# Nanobody design against a Pseudomonas polyhydroxyalkanoic acid system protein

The target, a polyhydroxyalkanoic acid system protein from Pseudomonas: MARITVERAHTLGKAGARAKAEKLASKLKERYGLEPSWSGDTLNLKRSGVKGTVLVAEDSLRIEVELGLLMSAMSGTLKSEIEKALDKTLA

The starting nanobody, numbered sequentially: QVQLQESGGGLVQAGGSLRLSCAASGNTDSFRDLGWYRQAPGKEREFVAAIFQNGFTLYADSVKGRFTISRDNAKNTVYLQMNSLKPEDTAVYYCASLFEEYWGQGTQVTVSS

In silico complex, binder last:
Amino acid sequence: MARITVERAHTLGKAGARAKAEKLASKLKERYGLEPSWSGDTLNLKRSGVKGTVLVAEDSLRIEVELGLLMSAMSGTLKSEIEKALDKTLA
Amino acid sequence: QVQLQESGGGLVQAGGSLRLSCAASGNTDSFRDLGWYRQAPGKEREFVAAIFQNGFTLYADSVKGRFTISRDNAKNTVYLQMNSLKPEDTAVYYCASLFEEYWGQGTQVTVSS
């Protein structure tokens, strides 16, 4: 099983970064069916076969996604798509 | 449980085209996110293309621009249009339910040089 990690710096502060994390989660829900839920500064993203988190910090956002076997075979492609989505959300 | 049946494989010359079909039956909620994988003899099964419930698609770099995945929801069928085929595309092609990790039986594609 593969784990995707994507991290980007920002200057938004936590409140601004939480708003951006919610926009990112909406895109990931639309594309992949991940259901978002907050636990503190962590936005959990879940569906059958996938566990993800968006960790919101004062100066960074960090996405971690654990993939089942079939999705692991496309992990490089999927990482690139998540990087694009995060970059667009932070732009 | 979902059942996945591939069809459309065969022998084709390099540069030719084939269209693979994956028909889903049974509990079809599980086929909303489907993919194609392939396995050449002596090699690991590799990702080819995926289509998600909302129509978003992903492709392996090796097939981008040559292969197109699509879905017909009325027929519960996913297609893989394969153009500009190369001998290295020779493999057994499998349809799979991405998140439930069910496989079809596979269909052979052979591309002669």

All structures and binding effects here, however believable, were computed rather than measured.

## CDR2 and its neighbors

Trial 1 changed the binder's asparagine 54 to arginine. This CDR2 asparagine had hydrogen-bonded to the backbone of target Glu30. Predicted binding was improved, and the variant became the current lead. Arg54 lay against Glu30 and formed a salt bridge with it in later models, so a long, positive side chain probably suited this acidic helix position.

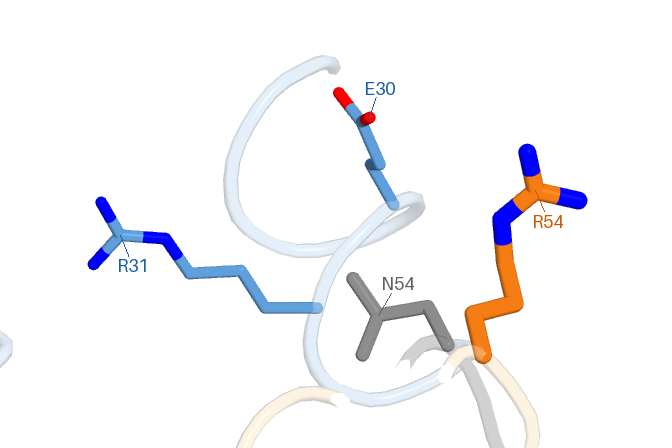
Asparagine 54 to arginine beside target Glu30 and Arg31, with the old side chain gray, the new one orange and target residues blue. Dashes in these pictures mark polar contacts in a single prediction; the description keeps to bonds found in a majority of the models.

Trial 2 combined phenylalanine 56 to histidine in CDR2 with phenylalanine 99 to tyrosine in CDR3. Phe56 had touched target Arg31 and Tyr32, and Phe99 target Arg47, Val50 and Met71. The pair came out ahead in the prediction and was carried forward. His56 kept both neighbors and added a hydrogen bond to Tyr32, while Tyr99 moved against target Ser48, bonding to it through its own backbone. Rings with polar groups may suit these partly polar surfaces, though neither substitution was tested alone.

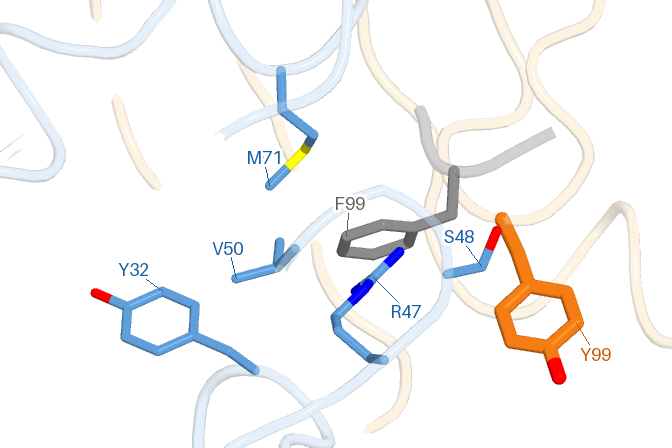
Phenylalanine 99 to tyrosine, with target Tyr32, Arg47, Ser48, Val50 and Met71.

Trial 3 made four CDR2 substitutions: phenylalanine 52 to isoleucine, arginine 54 to tyrosine, histidine 56 to tyrosine and leucine 58 to aspartate. On the target, Phe52 had contacted Tyr32 and Met71, Arg54 Glu30, His56 Arg31 and Tyr32, and Leu58 Tyr32, Thr77, Leu78 and Glu81. The calculation strongly disfavored the variant and could not place it reliably. Losing a ring, losing a salt bridge and putting an acid near Glu81 were all plausible causes.

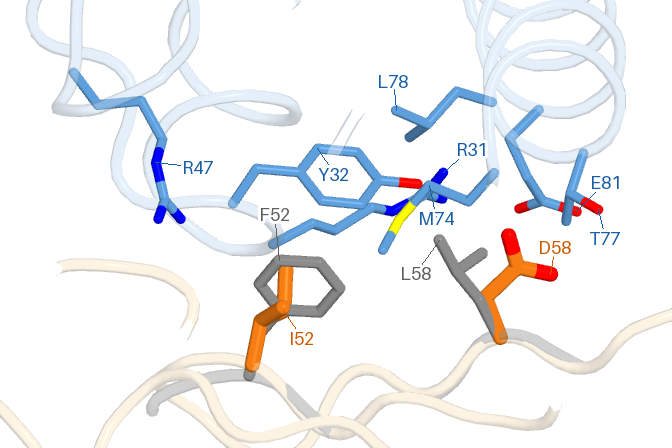
Leucine 58 to aspartate and phenylalanine 52 to isoleucine, overlaid on the current lead's pose near target Tyr32, Met74, Thr77 and Glu81.

## The margins of the interface

Trial 4 changed aspartate 29 to alanine in CDR1 and glutamine 53 to arginine in CDR2. Neither original residue had a lasting contact with the target. The variant came out behind in the prediction. The new residues made no lasting contact either, and although binder Tyr99 shifted toward target Tyr32, Val50 and Met71, the contacts offered no clear explanation.

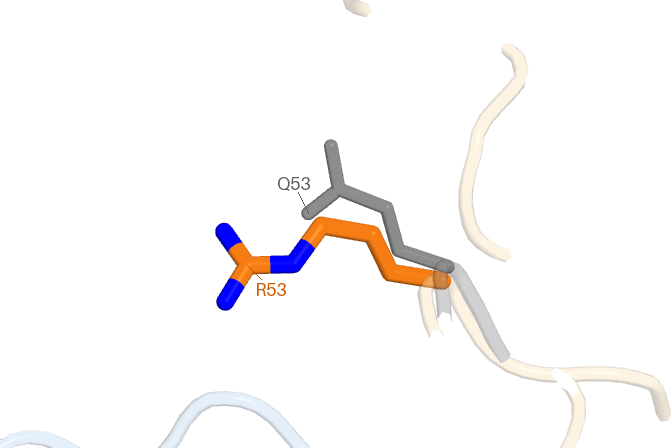
Glutamine 53 to arginine, with no target residue near enough to draw.

Trial 5 took glutamine 53 to arginine alone, again replacing a residue without a stable partner. Predicted binding was reduced, so this substitution was enough to cause a loss. Here Arg53 sat near target Arg47. Repulsion between the positive charges was a possible reason, although that approach had not appeared in trial 4.

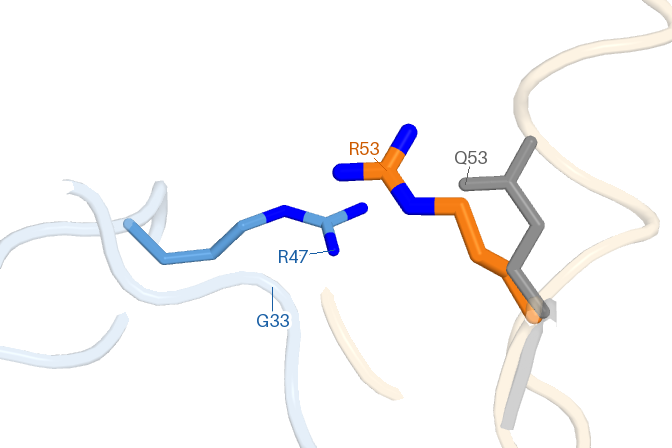
Glutamine 53 to arginine, with target Gly33 and Arg47.

Trial 6 changed glutamate 101 to glycine in CDR3, where the glutamate had only grazed target Gly49 and Leu70. This was predicted to destabilize the complex. Gly101 kept just a faint contact with Leu70. Glycine may have loosened the loop, and it could not offer the hydrogen bond to the backbone of target Leu69 that Glu101 had made in the starting design.

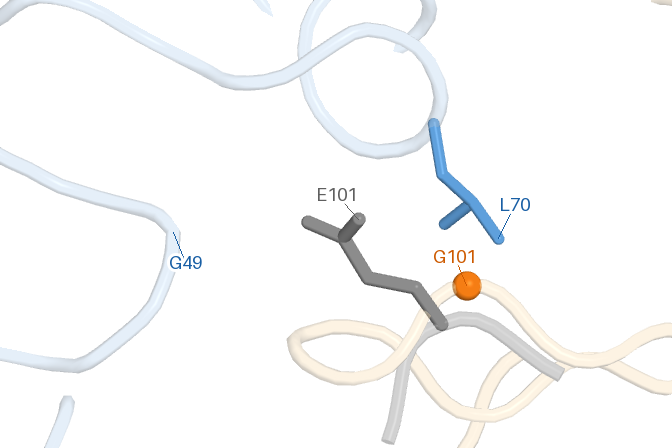
Glutamate 101 to glycine, with target Gly49 and Leu70.

## CDR1, CDR3 and the target's methionines

Trial 7 changed aspartate 29 to alanine, aspartate 33 to asparagine and leucine 34 to valine in CDR1, plus leucine 98 to valine in CDR3. Asp33 had formed a salt bridge with target Arg47, and Leu98 had rested against target Leu70, Met71 and Met74; the other two had no regular partners. The calculation favored the combination, which became the current lead.

Asn33 only brushed Arg47, which in this design paired with binder Glu100. Val98 retained both methionines, while Ala29 and Val34 stayed out of contact. Binder His56 gained a hydrogen bond to target Glu81, and binder Tyr99 one to the backbone of target Tyr32. The benefit may have come from these indirect adjustments, but no single substitution could be credited.

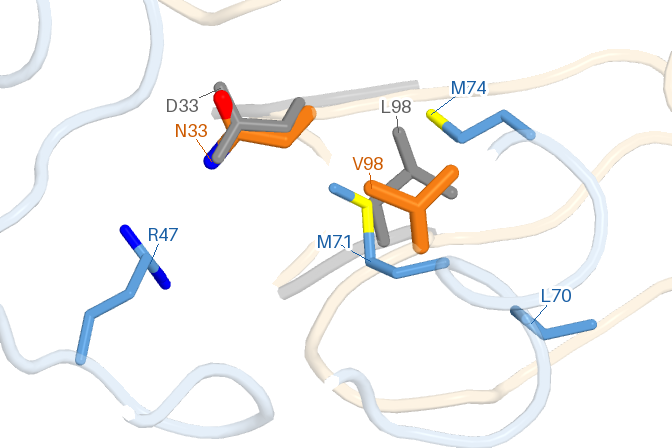
Leucine 98 to valine and aspartate 33 to asparagine, with target Arg47, Leu70, Met71 and Met74.

Trial 8 returned valine 98 to leucine at its site against target Met71 and Met74. Predicted binding was essentially unchanged, and the current lead kept its valine. Leu98 touched the same methionines; binder Ala96 regained target Leu70, and binder Glu100 lost its salt bridge. Either branched hydrophobic residue seemed adequate, so valine alone probably did not explain the previous gain.

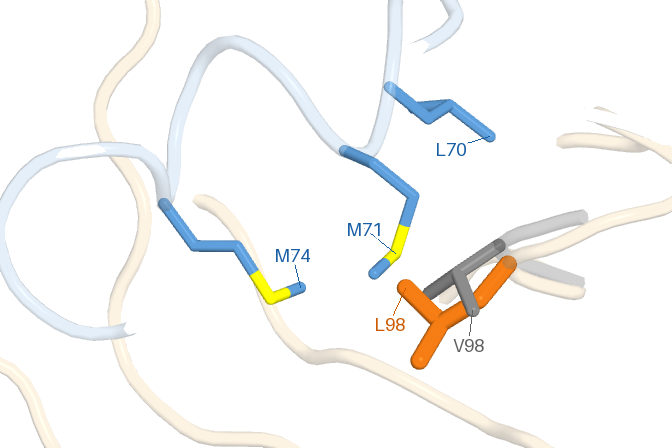
Valine 98 to leucine, with target Leu70, Met71 and Met74.

Trial 9 changed asparagine 33 to valine, phenylalanine 52 to leucine, serine 97 to aspartate and tyrosine 99 to leucine. Asn33 and Ser97 had lightly touched target Arg47 and Leu70, respectively. Phe52 and Tyr99 had both engaged target Tyr32 and Met71, with Tyr99 also reaching Arg47 and Val50. The variant fell far behind in the prediction, and no dependable complex emerged. Removing both rings around Met71 may have been costly, as may placing a charge near Leu70.

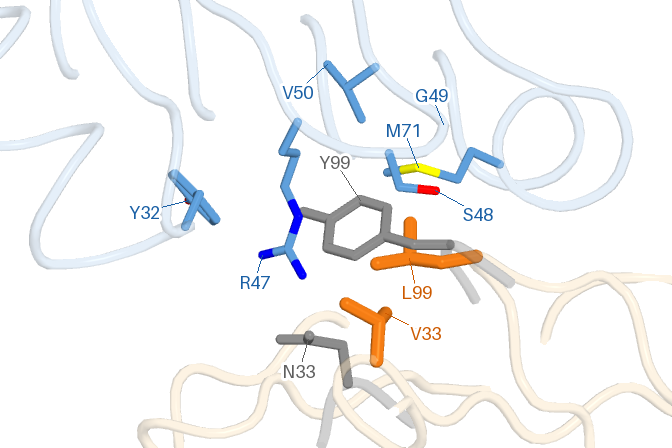
Tyrosine 99 to leucine and asparagine 33 to valine, with target Tyr32, Arg47, Val50 and Met71.

Trial 10 changed glutamate 101 to valine. In the current lead, this glutamate touched target Leu70 and hydrogen-bonded to the backbone of target Leu69. The calculation disfavored the substitution. Val101 preserved the Leu70 contact but lost the hydrogen bond. Together with the glycine result, this suggested that the position needed a side chain able to accept a bond from the exposed backbone.

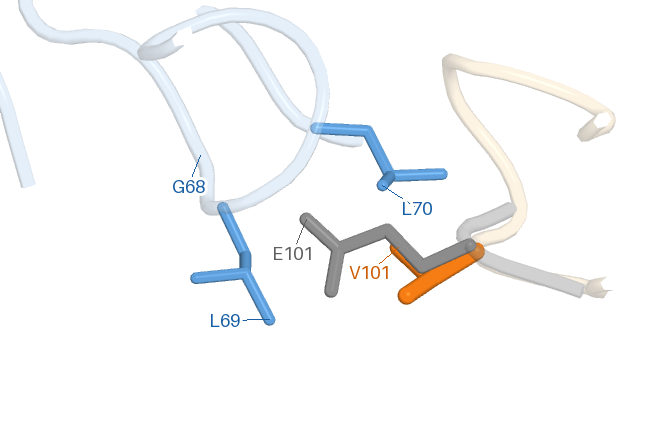
Glutamate 101 to valine, with target Gly68, Leu69 and Leu70.

## The central contacts of CDR2 and CDR3

Trial 11 paired alanine 50 to threonine with phenylalanine 52 to glycine. Binder Ala50 had just reached target Met74, while Phe52 had lain against target Tyr32 and Met71. The pair was predicted to destabilize the complex severely, and its binding position was uncertain. Deleting the ring probably left a hydrophobic gap, though crowding by the threonine could also have contributed.

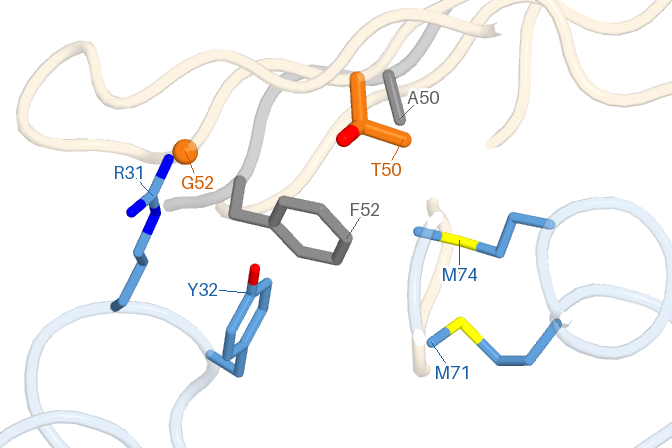
Phenylalanine 52 to glycine and alanine 50 to threonine, with target Arg31, Tyr32, Met71 and Met74.

Trial 12 changed phenylalanine 52 to proline, arginine 54 to lysine, tyrosine 59 to threonine and glutamate 101 to tyrosine. On the target, Phe52 had met Tyr32 and Met71, Arg54 Glu30, and Glu101 Leu69 and Leu70, while Tyr59 had skimmed Thr77. Predicted binding was sharply reduced, with no trustworthy arrangement of the two chains. Lysine preserved the charge, but proline may have distorted CDR2 and tyrosine may have disrupted the Leu69 bond; the effects could not be separated.

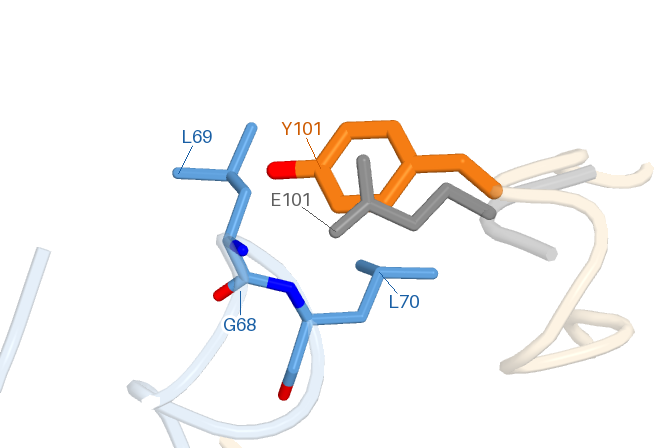
Glutamate 101 to tyrosine, overlaid on the current lead's pose beside target Gly68, Leu69 and Leu70.

Trial 13 changed only valine 98 to alanine, at the contact with target Met71 and Met74. It came out far behind in the prediction. Ala98 scarcely reached either methionine. Binder Phe52 also lost Met71, and the bonds from binder His56 to target Glu81 and binder Glu100 to target Arg47 disappeared. Since valine and leucine had both served, this site apparently needed enough hydrophobic bulk to support the surrounding interface.

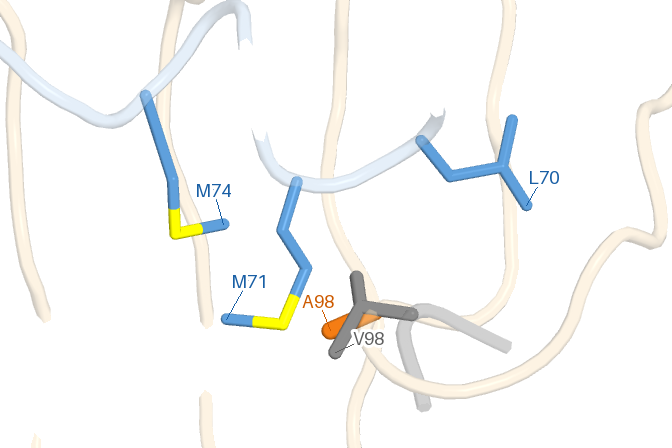
Valine 98 to alanine, with target Leu70, Met71 and Met74.

Trial 14 combined phenylalanine 52 to leucine, valine 98 to leucine, tyrosine 99 to isoleucine and glutamate 101 to aspartate. The first three residues had surrounded target Met71, and Glu101 had bonded to target Leu69. The variant was heavily disfavored by the calculation, which yielded no credible docking. Leucine at 98 had been tolerated alone, so suspicion fell on the two lost rings and the shorter reach of aspartate.

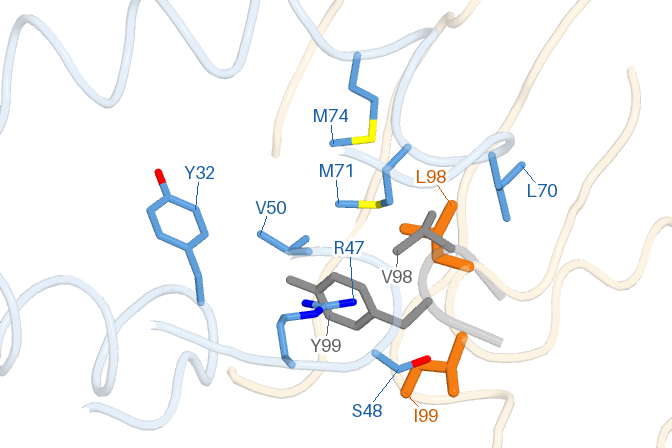
Tyrosine 99 to isoleucine and valine 98 to leucine, with target Tyr32, Arg47, Val50, Met71 and Met74.

## The outer positions of CDR1 and CDR2

Trial 15 changed the binder's arginine 32 to tyrosine, at a CDR1 position with no persistent target contact. Predicted binding stayed about level, and the substitution was not kept. The tyrosine found no partner either, which probably explained why so different a side chain mattered so little.

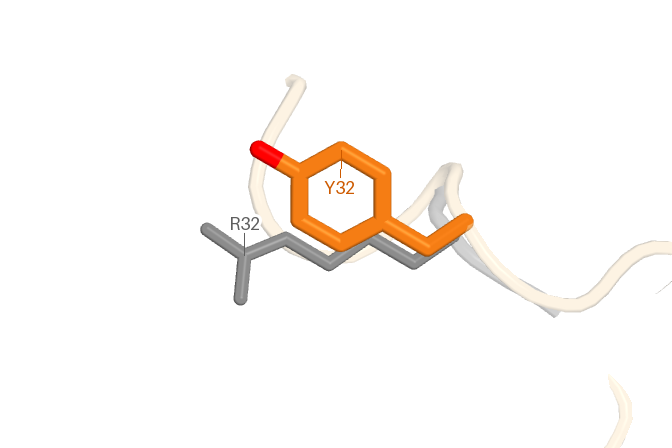
Arginine 32 to tyrosine, with no target residue within drawing range.

Trial 16 changed leucine 58 to phenylalanine and tyrosine 59 to isoleucine. Leu58 had contacted target Thr77 and Glu81, and Tyr59 had grazed Thr77. Predicted binding was greatly reduced. Phe58 additionally reached target Tyr32, Met74 and Leu78, while Ile59 lost contact. However, binder Val98 let go of Met74, and binder Tyr37 of target Ala73. The larger ring may have displaced better-fitting contacts, though the loss of Tyr59 could also have been responsible.

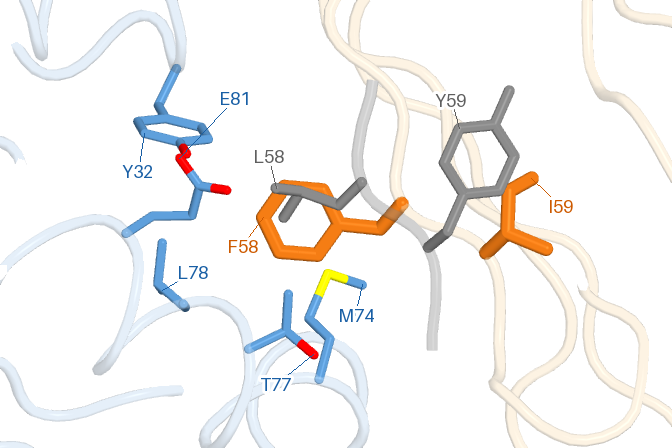
Leucine 58 to phenylalanine and tyrosine 59 to isoleucine, with target Tyr32, Met74, Thr77, Leu78 and Glu81.

## The whole interface

The best design was the one from trial 7, which carried Ala29, Asn33, Val34, Arg54, His56, Val98 and Tyr99. It came out far ahead of the start in the prediction, with a confidently modelled interface.

Its sequence: QVQLQESGGGLVQAGGSLRLSCAASGNTASFRNVGWYRQAPGKEREFVAAIFQRGHTLYADSVKGRFTISRDNAKNTVYLQMNSLKPEDTAVYYCASVYEEYWGQGTQVTVSS

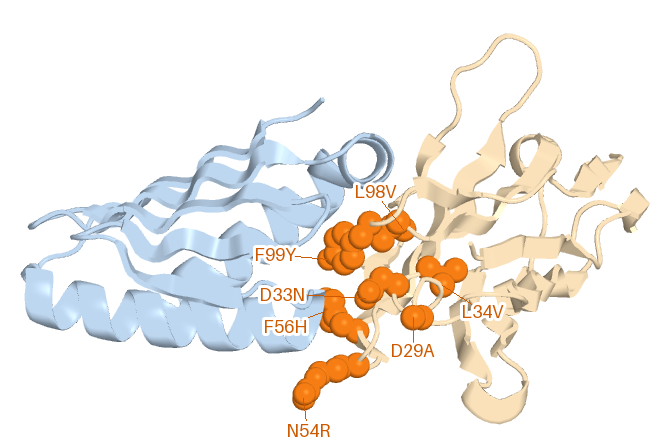
The final complex, with the target pale blue, the binder pale orange and side chains that differ from the start as orange spheres.

The predictions favored hydrophobic cover for the target's helical patch of Leu70, Met71, Ala73 and Met74. The binder's framework residues Tyr37, Phe47 and Trp103 supplied part of it, and position 98 needed valine or leucine. Binder Phe52 spanned target Tyr32 and Met71, and every variant lacking it did far worse in the calculation, although it was never replaced alone.

Around that patch, the predictions favored polar partners: binder Arg54 for target Glu30, and binder Glu101 for the backbone of target Leu69. Binder His56 and Tyr99, introduced together, offered rings that hydrogen-bonded to target Tyr32, with His56 also reaching target Glu81. Binder Glu100 paired with target Arg47, although that bridge appeared dispensable.

The calculation disfavored arginine at binder position 53, alanine at 98, and glycine or valine at 101. It also disfavored replacing Leu58 and Tyr59 with phenylalanine and isoleucine, where added contact came with a loosened hold on the hydrophobic patch.